The binder covers a surface where a β-strand, carrying both hydrophobic and acidic side chains, lies beside a helix on a MoaD/ThiS family protein from the Asgard group. All structures and binding effects described here are computed predictions, not experimental measurements.

Target sequence: MAQVLVKFFATIREVTGVKSIELEVGNIRELLKLLVQTYGNKFKDTVLDNDTGELKQFFSCMINGKRIELLEGYDTVLKDNDAVALFPPVGGG

Starting antibody Fv: VH: QVQLQQSGPRLVRPSQTLSLTCAISGDSVSSSNVAWSWIRQSPSRGLEWLGRTYYLSRWHNDYAVSVKSRITVNPDTSRNQFTLQLNSVTPEDTALYYCARGRGRITISRFDYWGQGTLVTVSS VL: QSALTQPASVSGSPGQSITISCTGTSSVIKYMIFLTWYQQHPDKAPKVLLYYITYRPSGVSSRFSGSKSGNTASLTISGLQAEDQADYHCSSAAGEYTEVFGGGTKLTVL

In silico complex, binder last:
């Protein structure tokens, strides 16, 4: 469990209604589960793949500016004061 | 094991400044994962968060709108404590005052450790 | 009007289940991931029962459970016991820099 800052961008921010929050979580998989619990089906349907509970294609997650694909993916162990950013697909805007 | 020990006067006259101290053991007031809050409780208003101090690259303060013009919360790293000063008190400030550690800084997930409480009476 | 609204009192008999509600205003609802429940016995500081709506800290009985529907969070106490007689408070972040508490609920065990 680590205390992390979570930032939401563009259409993800529109769904959450907030630009950032602090959460105590152990990894990205747990983080996404908490976000679904809070923001419901709108978040789930906009941001996540229904079968895996992971990000839809071309949505991205960065920890301290580094894509999780370059780390341990969704099971990357979070550390205190990590910055986690969630982005929709890049495009027009 | 974290413990919060409160101290300060229990009787304050109207228009004076209420000052309380919360001494911390088992953690550091400058710990970057937590915020240090004052919360009060009265029969008429229940629990009321007043404000906090926390360290994240520098010291920060957030205060409830209801007391923002009158409150100061200060850390003291040398004594590992933090203080409440509430200026220009009235009988409406009579309450049981708690210090508490909150998990997080800008959005608190929970207040996991509380001081013992100090009943402060504001009366002439 | 409080940003978090709780019933003033609830009551139940030993062995029953009871539910205490906490309803947030529209401005608080987007922060209700931070919805936390506290139990407070007389002359004692509040104690965390649940945080993140449903998470139970180590040492808290599984008789305490939480849920949320829309802008209302609920604390359910199953198998009610005499020692559950206490005040119950909800809290939440109300913005990036503001915390709020509900008005509190007095639970009487009959």
């Amino acid at each position: 469990m680590a205390q992390v800052l979570v930032k939401f961008f563009a259409t993800i921010r529109e769904v959450t209604g907030v630009k950032s929050i602090e959460l105590e979580v152990g990894n990205i998989r747990e983080l996404l589960k908490l976000l679904v619990q809070t923001y419901g089906n709108k978040f789930k349907d906009t941001v996540l793949d229904n079968d895996t509970g992971e990000l839809k294609q071309f949505f991205s997650c960065m920890i301290n500016g580094k894509r999780i694909e370059l780390l341990e993916g969704y099971d990357t162990v979070l550390k205190d004061n990590d910055a986690v950013a969630l982005f929709p697909p890049v495009g027009g805007g | 094991q974290v413990q919060l020990q409160q101290s300060g006067p229990r009787l304050v006259r109207p228009s004076q400044t209420l000052s309380l101290t919360c001494a911390i053991s088992g953690d550091s007031v400058s710990s970057s994962n937590v915020a240090w809050s004052w919360i009060r409780q009265s029969p008429s208003r229940g629990l009321e968060w007043l404000g906090r101090t926390y360290y994240l690259s520098r010291w920060h303060n957030d205060y409830a709108v209801s007391v923002k013009s009158r409150i100061t919360v200060n850390p003291d790293t040398s004594r590992n404590q933090f203080t409440l000063q509430l200026n220009s008190v009235t009988p409406e400030d009579t309450a049981l005052y708690y210090c508490a550690r909150g998990r997080g800084r800008i959005t608190i997930s929970r207040f996991d450790y509380w001081g013992q409480g100090t009943l402060v009476t504001v009366s002439s | 009007q409080s940003a978090l609204t709780q019933p003033a009192s609830v009551s139940g008999s030993p062995g029953q289940s009871i539910t205490i509600s906490c309803t947030g205003t529209s401005s608080v609802i987007k922060y209700m991931i931070f919805l936390t429940w506290y139990q407070q016995h007389p002359d004692k500081a509040p104690k965390v029962l649940l945080y993140y709506i449903t998470y139970r800290p180590s040492g808290v009985s599984s008789r305490f459970s939480g849920s949320k529907s829309g802008n209302t969070a609920s604390l359910t106490i199953s198998g009610l016991q005499a020692e559950d007689q206490a005040d119950y408070h909800c809290s939440s972040a109300a913005g990036e820099y503001t915390e709020v508490f509900g008005g509190g609920t007095k639970l009487t065990v009959l």

Binder residues carry the prefix H: (heavy chain) or L: (light chain), and target residues have none. Numbering is sequential along each chain. Each variant is made from and compared with the parent sequence, the best design up to that point.

Initially, CDR-H3 meets Glu22 and Glu24 on the strand, while CDR-L1 and CDR-L2 cover Val18, the strand's Ile21 and Leu23, and the helix's Leu34 and Thr38.

The first variant combines H:Ser109 to Asn, L:Tyr31 to Val and L:Tyr52 to Thr, and computed binding goes down sharply. In the parent sequence, L:Tyr31 rests on Val18 and Ile21, L:Tyr52 lies against Leu23, Glu24 and Leu34, and H:Ser109 only grazes Glu24. The variant cannot be placed reliably on the target, so lost aromatic packing is only a plausible cause.

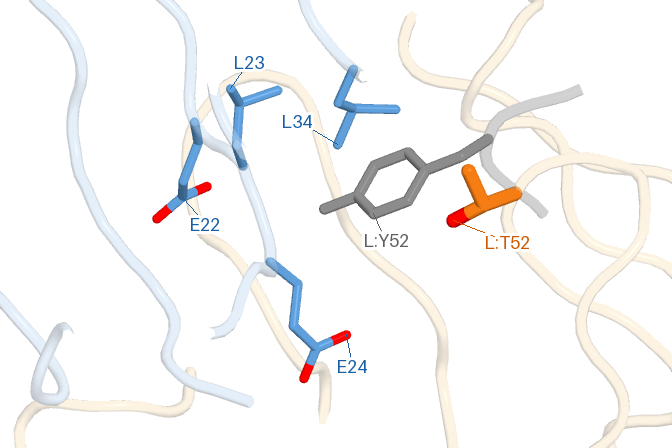
L:Tyr52 to Thr near Glu22, Leu23, Glu24 and Leu34, with the old side chain gray, the new one orange and target residues blue. Only one of the repeated predictions is pictured each time, with dashes for its possible hydrogen bonds; the discussion ignores those that don't recur across predictions.

Changing H:Arg110 to Lys in CDR-H3 leaves predicted binding essentially unchanged. Both side chains form a salt bridge with Glu24, suggesting that either positive group serves. The parent sequence keeps arginine.

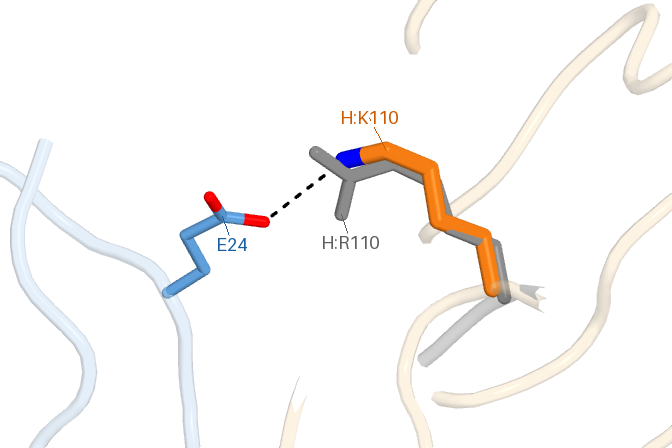
H:Arg110 to Lys beside Glu24.

Together, H:Thr107 to Asp, L:Phe34 to Val and L:Tyr52 to Ile give a large predicted loss. H:Thr107 normally hydrogen-bonds to the Glu22 backbone, and the two rings cover the strand from Ile21 to Glu24. No dependable bound structure emerges. Smaller side chains and a negative charge near Glu22 could both contribute.

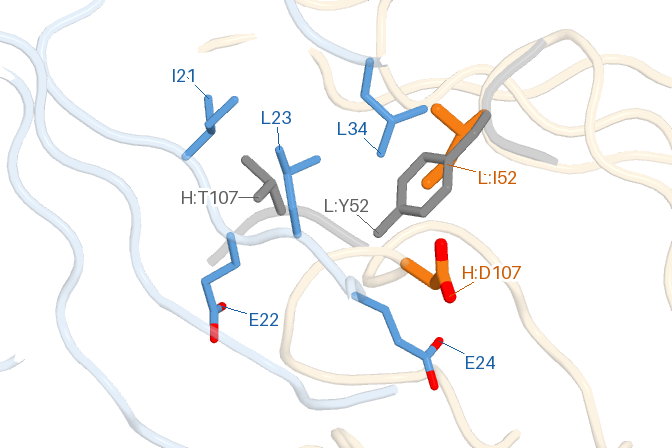
L:Tyr52 to Ile and H:Thr107 to Asp, overlaid on the parent pose near Ile21 through Glu24 and Leu34.

With L:Phe34 to Leu in CDR-L1, predicted affinity is higher. Phenylalanine contacts Ile21, Glu22 and Leu23, whereas leucine keeps only Ile21, and H:Thr107 gains a backbone hydrogen bond to Glu22. The smaller hydrophobic residue may let CDR-H3 settle against the strand. This substitution is carried forward.

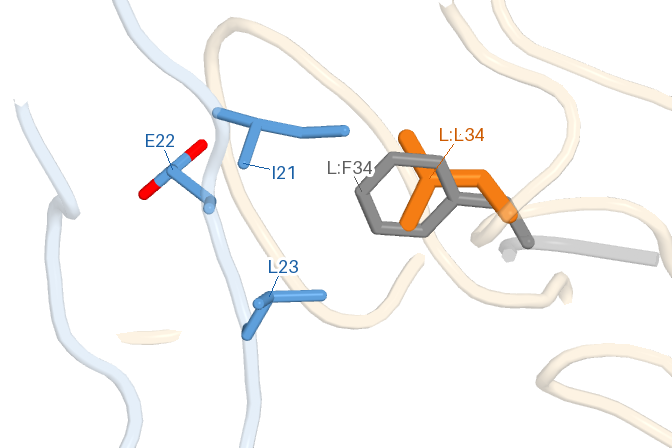
L:Phe34 to Leu beside Ile21, Glu22 and Leu23.

Substitution of L:Lys30 to Gly, in the same loop, is computed to be favorable and enters the parent sequence. The backbone hydrogen bond to Tyr39 survives, but the lysine's packing against Gly17 and Val18 disappears. L:Tyr52 and L:Tyr55 also lose contact with Leu34, and L:Thr54 loses a hydrogen bond to Gln37. These losses do not explain the gain, although glycine may ease the loop's conformation.

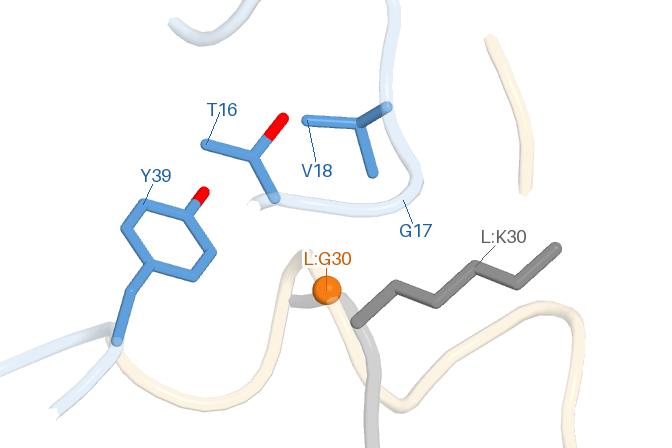
L:Lys30 to Gly near Thr16, Gly17, Val18 and Tyr39.

Combining L:Gly30 to Lys, L:Ile33 to Leu and L:Glu99 to Tyr reduces predicted binding. Lysine regains Gly17 and Val18 but lacks the bond to Tyr39, and L:Tyr31 loses Ile21. L:Leu33 reaches beyond Thr38 to Ile21, Leu23 and Leu34, the heavy chain adds backbone bonds to Gln3, and L:Tyr99 makes no lasting contact. The result fits a preference for L:Gly30, without isolating it.

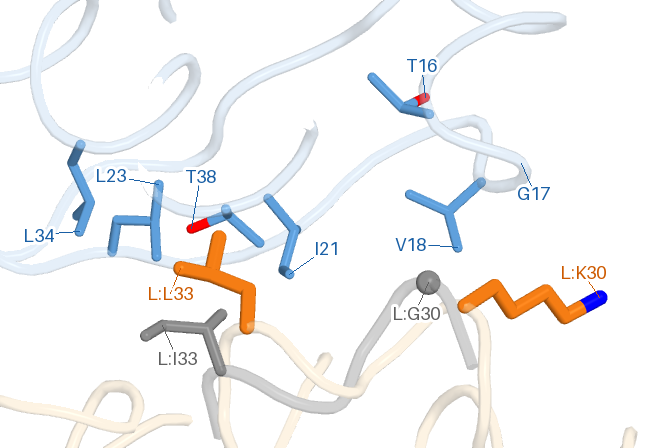
L:Ile33 to Leu and L:Gly30 to Lys near Gly17, Val18, Ile21, Leu23, Leu34 and Thr38.

A variant with H:Asn33 to Leu, L:Pro57 to Ala and L:Glu99 to Tyr shows a predicted gain. In CDR-H1, leucine still lies against Asp80 but trades the asparagine's hydrogen bond there for a backbone bond to Gln3. Neither light-chain site contacts the target steadily, yet L:Ile33 gains packing against Ile21 and Leu35, and L:Tyr52 recovers Leu34. The interface may be better seated, though no single substitution can be credited. All three are carried forward.

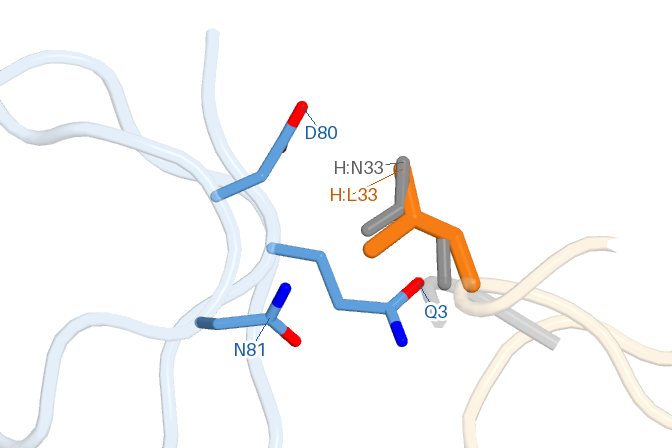
H:Asn33 to Leu beside Gln3, Asp80 and Asn81.

For H:Gly104 to Arg, L:Ile33 to Met and L:Tyr52 to His, predicted affinity is much lower. In the parent sequence, H:Gly104 skirts Gln3 and Glu22, while L:Ile33 and L:Tyr52 span the hydrophobic surface between strand and helix. The variant's placement is uncertain, but arginine might crowd CDR-H3, and the smaller, more polar histidine might cover Leu23 and Leu34 poorly.

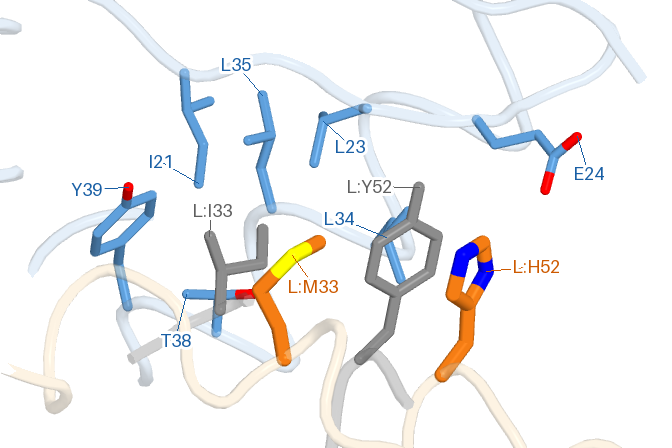
L:Ile33 to Met and L:Tyr52 to His near Ile21, Leu23, Glu24, Leu34, Leu35 and Thr38.

On changing L:Tyr31 to Leu alone, computed binding goes down. Leucine still touches Val18 and Ile21, but nearby L:Ile33 loses Leu35. Hydrophobic character alone seems insufficient here, and the broad tyrosine ring may help position CDR-L1.

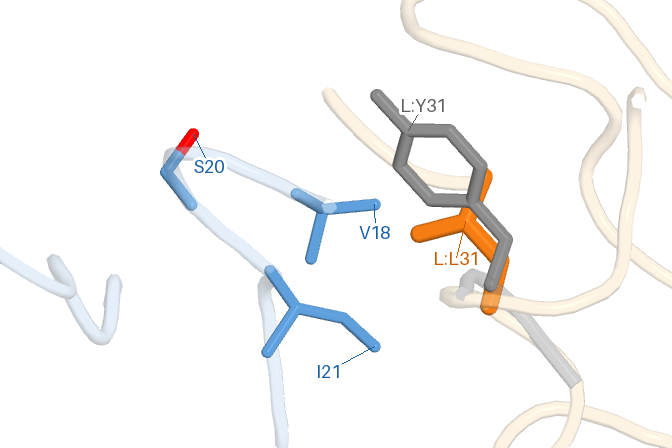
L:Tyr31 to Leu beside Val18, Ser20 and Ile21.

In CDR-H1, H:Ser32 to Ala is computed to be about neutral and is not retained. Neither residue engages the target consistently. Elsewhere, H:Gly104 gains a backbone hydrogen bond to Gln3 while H:Arg105 loses its salt bridge with Glu22, changes that may offset each other.

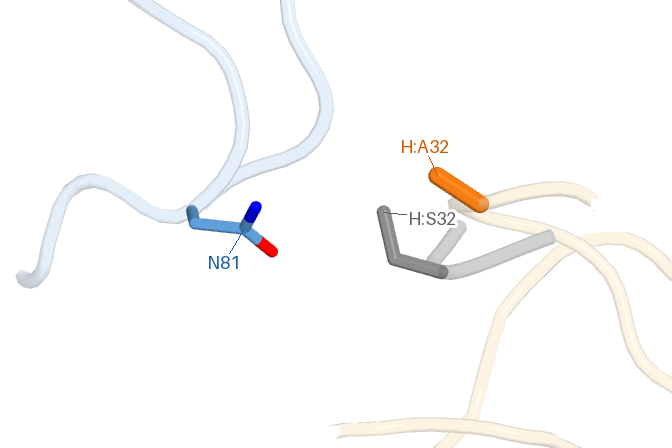
H:Ser32 to Ala near Asn81.

The substitution L:Tyr52 to Phe in CDR-L2 brings a predicted loss. The ring stays against Leu23 and Glu24, but the hydrogen bond to the Glu24 backbone and the contact with Leu34 are gone. L:Tyr55 also loses Leu34, and L:Ile33 loses Leu35. Since only a hydroxyl is removed, that group probably anchors the ring to the strand and steadies neighboring packing on the helix.

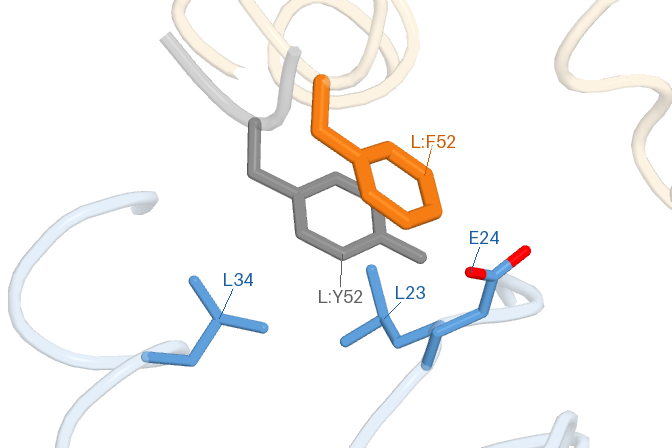
L:Tyr52 to Phe beside Leu23, Glu24 and Leu34.

The combination of L:Tyr31 to Ser, L:Ile53 to Leu and L:Tyr55 to Phe is computed to be strongly unfavorable. Serine scarcely reaches Val18 and Ile21, and leucine only brushes Thr38, where isoleucine packs. L:Phe55 preserves the Leu34 contact. Uncovering Val18 and Ile21 is a likely contributor, although the effects are not separated.

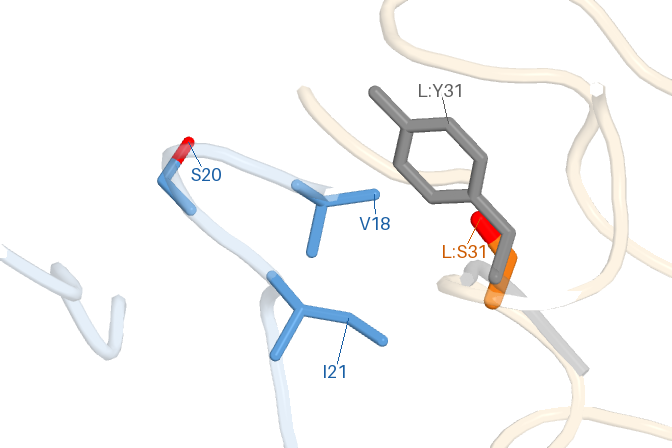
L:Tyr31 to Ser beside Val18, Ser20 and Ile21.

With H:Ser32 to Thr, predicted affinity stays about level, and serine is kept. Like alanine, threonine finds no stable partner on the target, so this position appears indifferent among these small side chains.

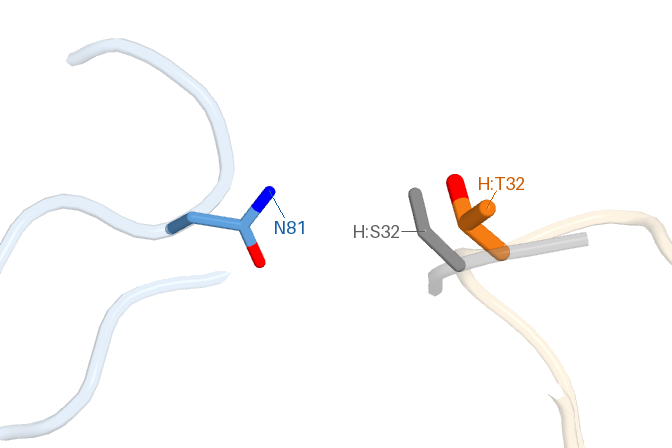
H:Ser32 to Thr near Asn81.

Introducing H:Arg105 to His, L:Tyr31 to Phe and L:Tyr55 to Gly lowers predicted affinity. Histidine keeps the backbone bond to Glu22 but, being shorter and mostly uncharged, lacks arginine's salt bridge there and its hydrogen bond to Asn81. L:Phe31 still covers Val18 and Ile21, whereas L:Gly55 gives up Leu34, and L:Ile33 loses Ile21, Leu23 and Leu35. Both polar and hydrophobic losses may matter.

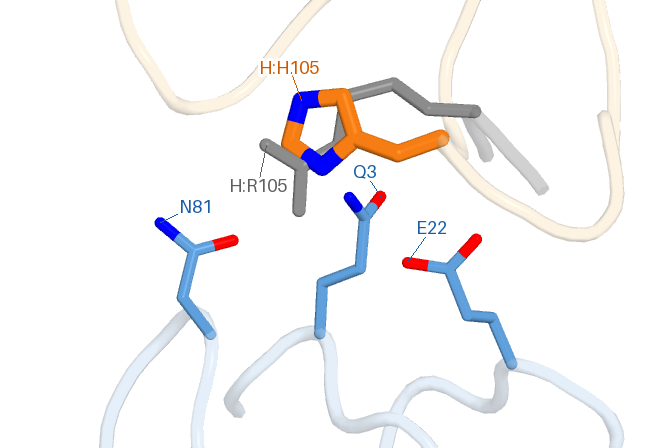
H:Arg105 to His beside Gln3, Glu22 and Asn81.

After H:Arg103 to Ile, H:Ile108 to Pro and L:Ile33 to Leu, predicted binding is roughly unchanged, and the parent sequence stands. The salt bridge from H:Arg103 to Glu24 disappears, and H:Pro108, like the isoleucine before it, has no steady contact. L:Leu33 holds Leu23, Leu34 and Thr38 but not Ile21 or Leu35. L:Tyr52 loses Leu34 and gains a hydrogen bond to Glu24, which may partly compensate.

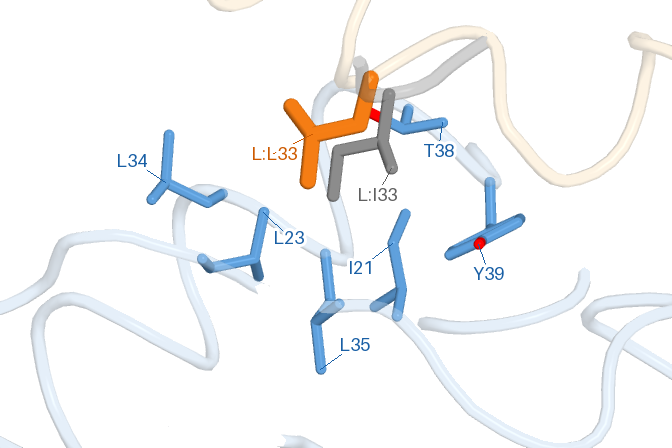
L:Ile33 to Leu among Ile21, Leu23, Leu34, Leu35, Thr38 and Tyr39.

A variant carrying H:Ile106 to Leu, H:Thr107 to Ser and L:Tyr31 to Asn has greatly reduced predicted binding. Both CDR-H3 replacements preserve their hydrogen bonds to Glu22, and H:Leu106 still meets Leu5. The small, polar asparagine, however, makes only marginal contact with Val18 and Ile21. L:Ile33 also loses Leu35, and L:Glu96 its hydrogen bond to Ser20. This pattern points to removal of L:Tyr31, without proving it responsible.

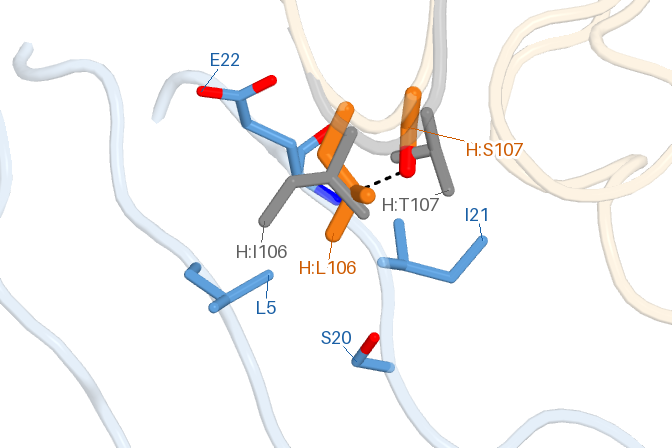
H:Ile106 to Leu and H:Thr107 to Ser near Leu5, Ser20, Ile21 and Glu22.

Changing L:Thr54 to Ser in CDR-L2 has little effect on computed binding and is not carried forward. Threonine only grazes Gln37 and serine makes no persistent contact, so there seems little to lose.

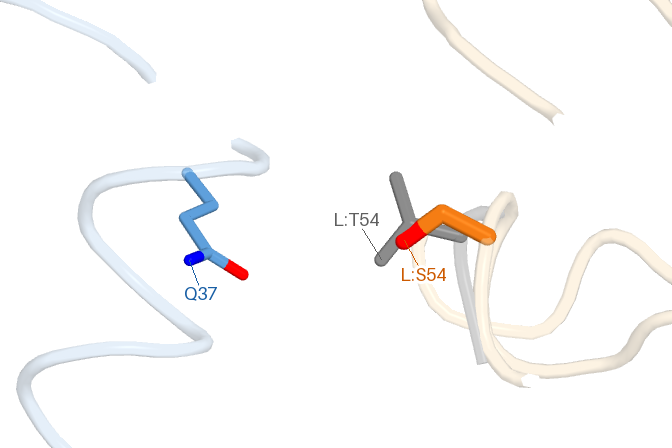
L:Thr54 to Ser near Gln37.

For L:Ile33 to Thr, predicted affinity is about the same, and isoleucine stays. Threonine keeps Leu23 and Thr38 while giving up Ile21, Leu34 and Leu35. Its new hydrogen bond to Thr38, along with packing of L:Ile53 against Gln37, may balance the smaller hydrophobic surface.

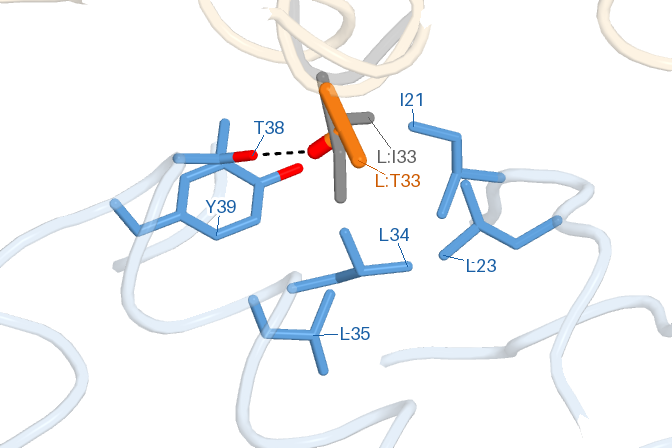
L:Ile33 to Thr among Ile21, Leu23, Leu34, Leu35, Thr38 and Tyr39.

The best design overall carries H:Asn33 to Leu, L:Lys30 to Gly, L:Phe34 to Leu, L:Pro57 to Ala and L:Glu99 to Tyr. Its predicted binding is greatly improved over the start, and its interface is modelled with confidence.

Final sequence: VH: QVQLQQSGPRLVRPSQTLSLTCAISGDSVSSSLVAWSWIRQSPSRGLEWLGRTYYLSRWHNDYAVSVKSRITVNPDTSRNQFTLQLNSVTPEDTALYYCARGRGRITISRFDYWGQGTLVTVSS VL: QSALTQPASVSGSPGQSITISCTGTSSVIGYMILLTWYQQHPDKAPKVLLYYITYRASGVSSRFSGSKSGNTASLTISGLQAEDQADYHCSSAAGEYTYVFGGGTKLTVL

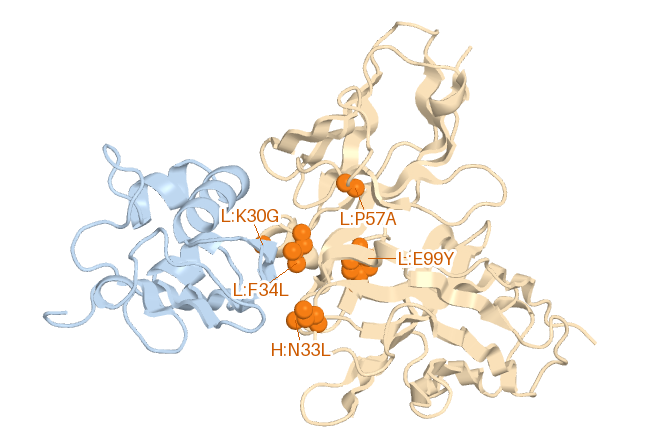
The final complex, with the target pale blue, the binder pale orange and side chains that differ from the start as orange spheres.

Against this target, the predictions favor aromatic cover of the hydrophobic surface: L:Tyr31 over Val18 and Ile21, and L:Tyr52 over Leu23 and Leu34, with its hydroxyl bonded to the Glu24 backbone. Nearby, they prefer L:Gly30 to lysine and L:Leu34 to phenylalanine, while L:Ile33 tolerates threonine. H:Leu33, L:Ala57 and L:Tyr99 are supported only as a group.

Along the acidic side of the strand, the favored design pairs the backbone of H:Arg105, H:Ile106 and H:Thr107 with Glu22 and supplies positive side chains, H:Arg105 for Glu22 and H:Arg110 (or lysine) for Glu24. The salt bridge from H:Arg103 appears dispensable in the one combination tried. The predictions argue against replacing L:Tyr31 with a nonaromatic residue or L:Tyr52 even with phenylalanine and, less certainly, against introducing an acid at H:Thr107 or bulk at H:Gly104.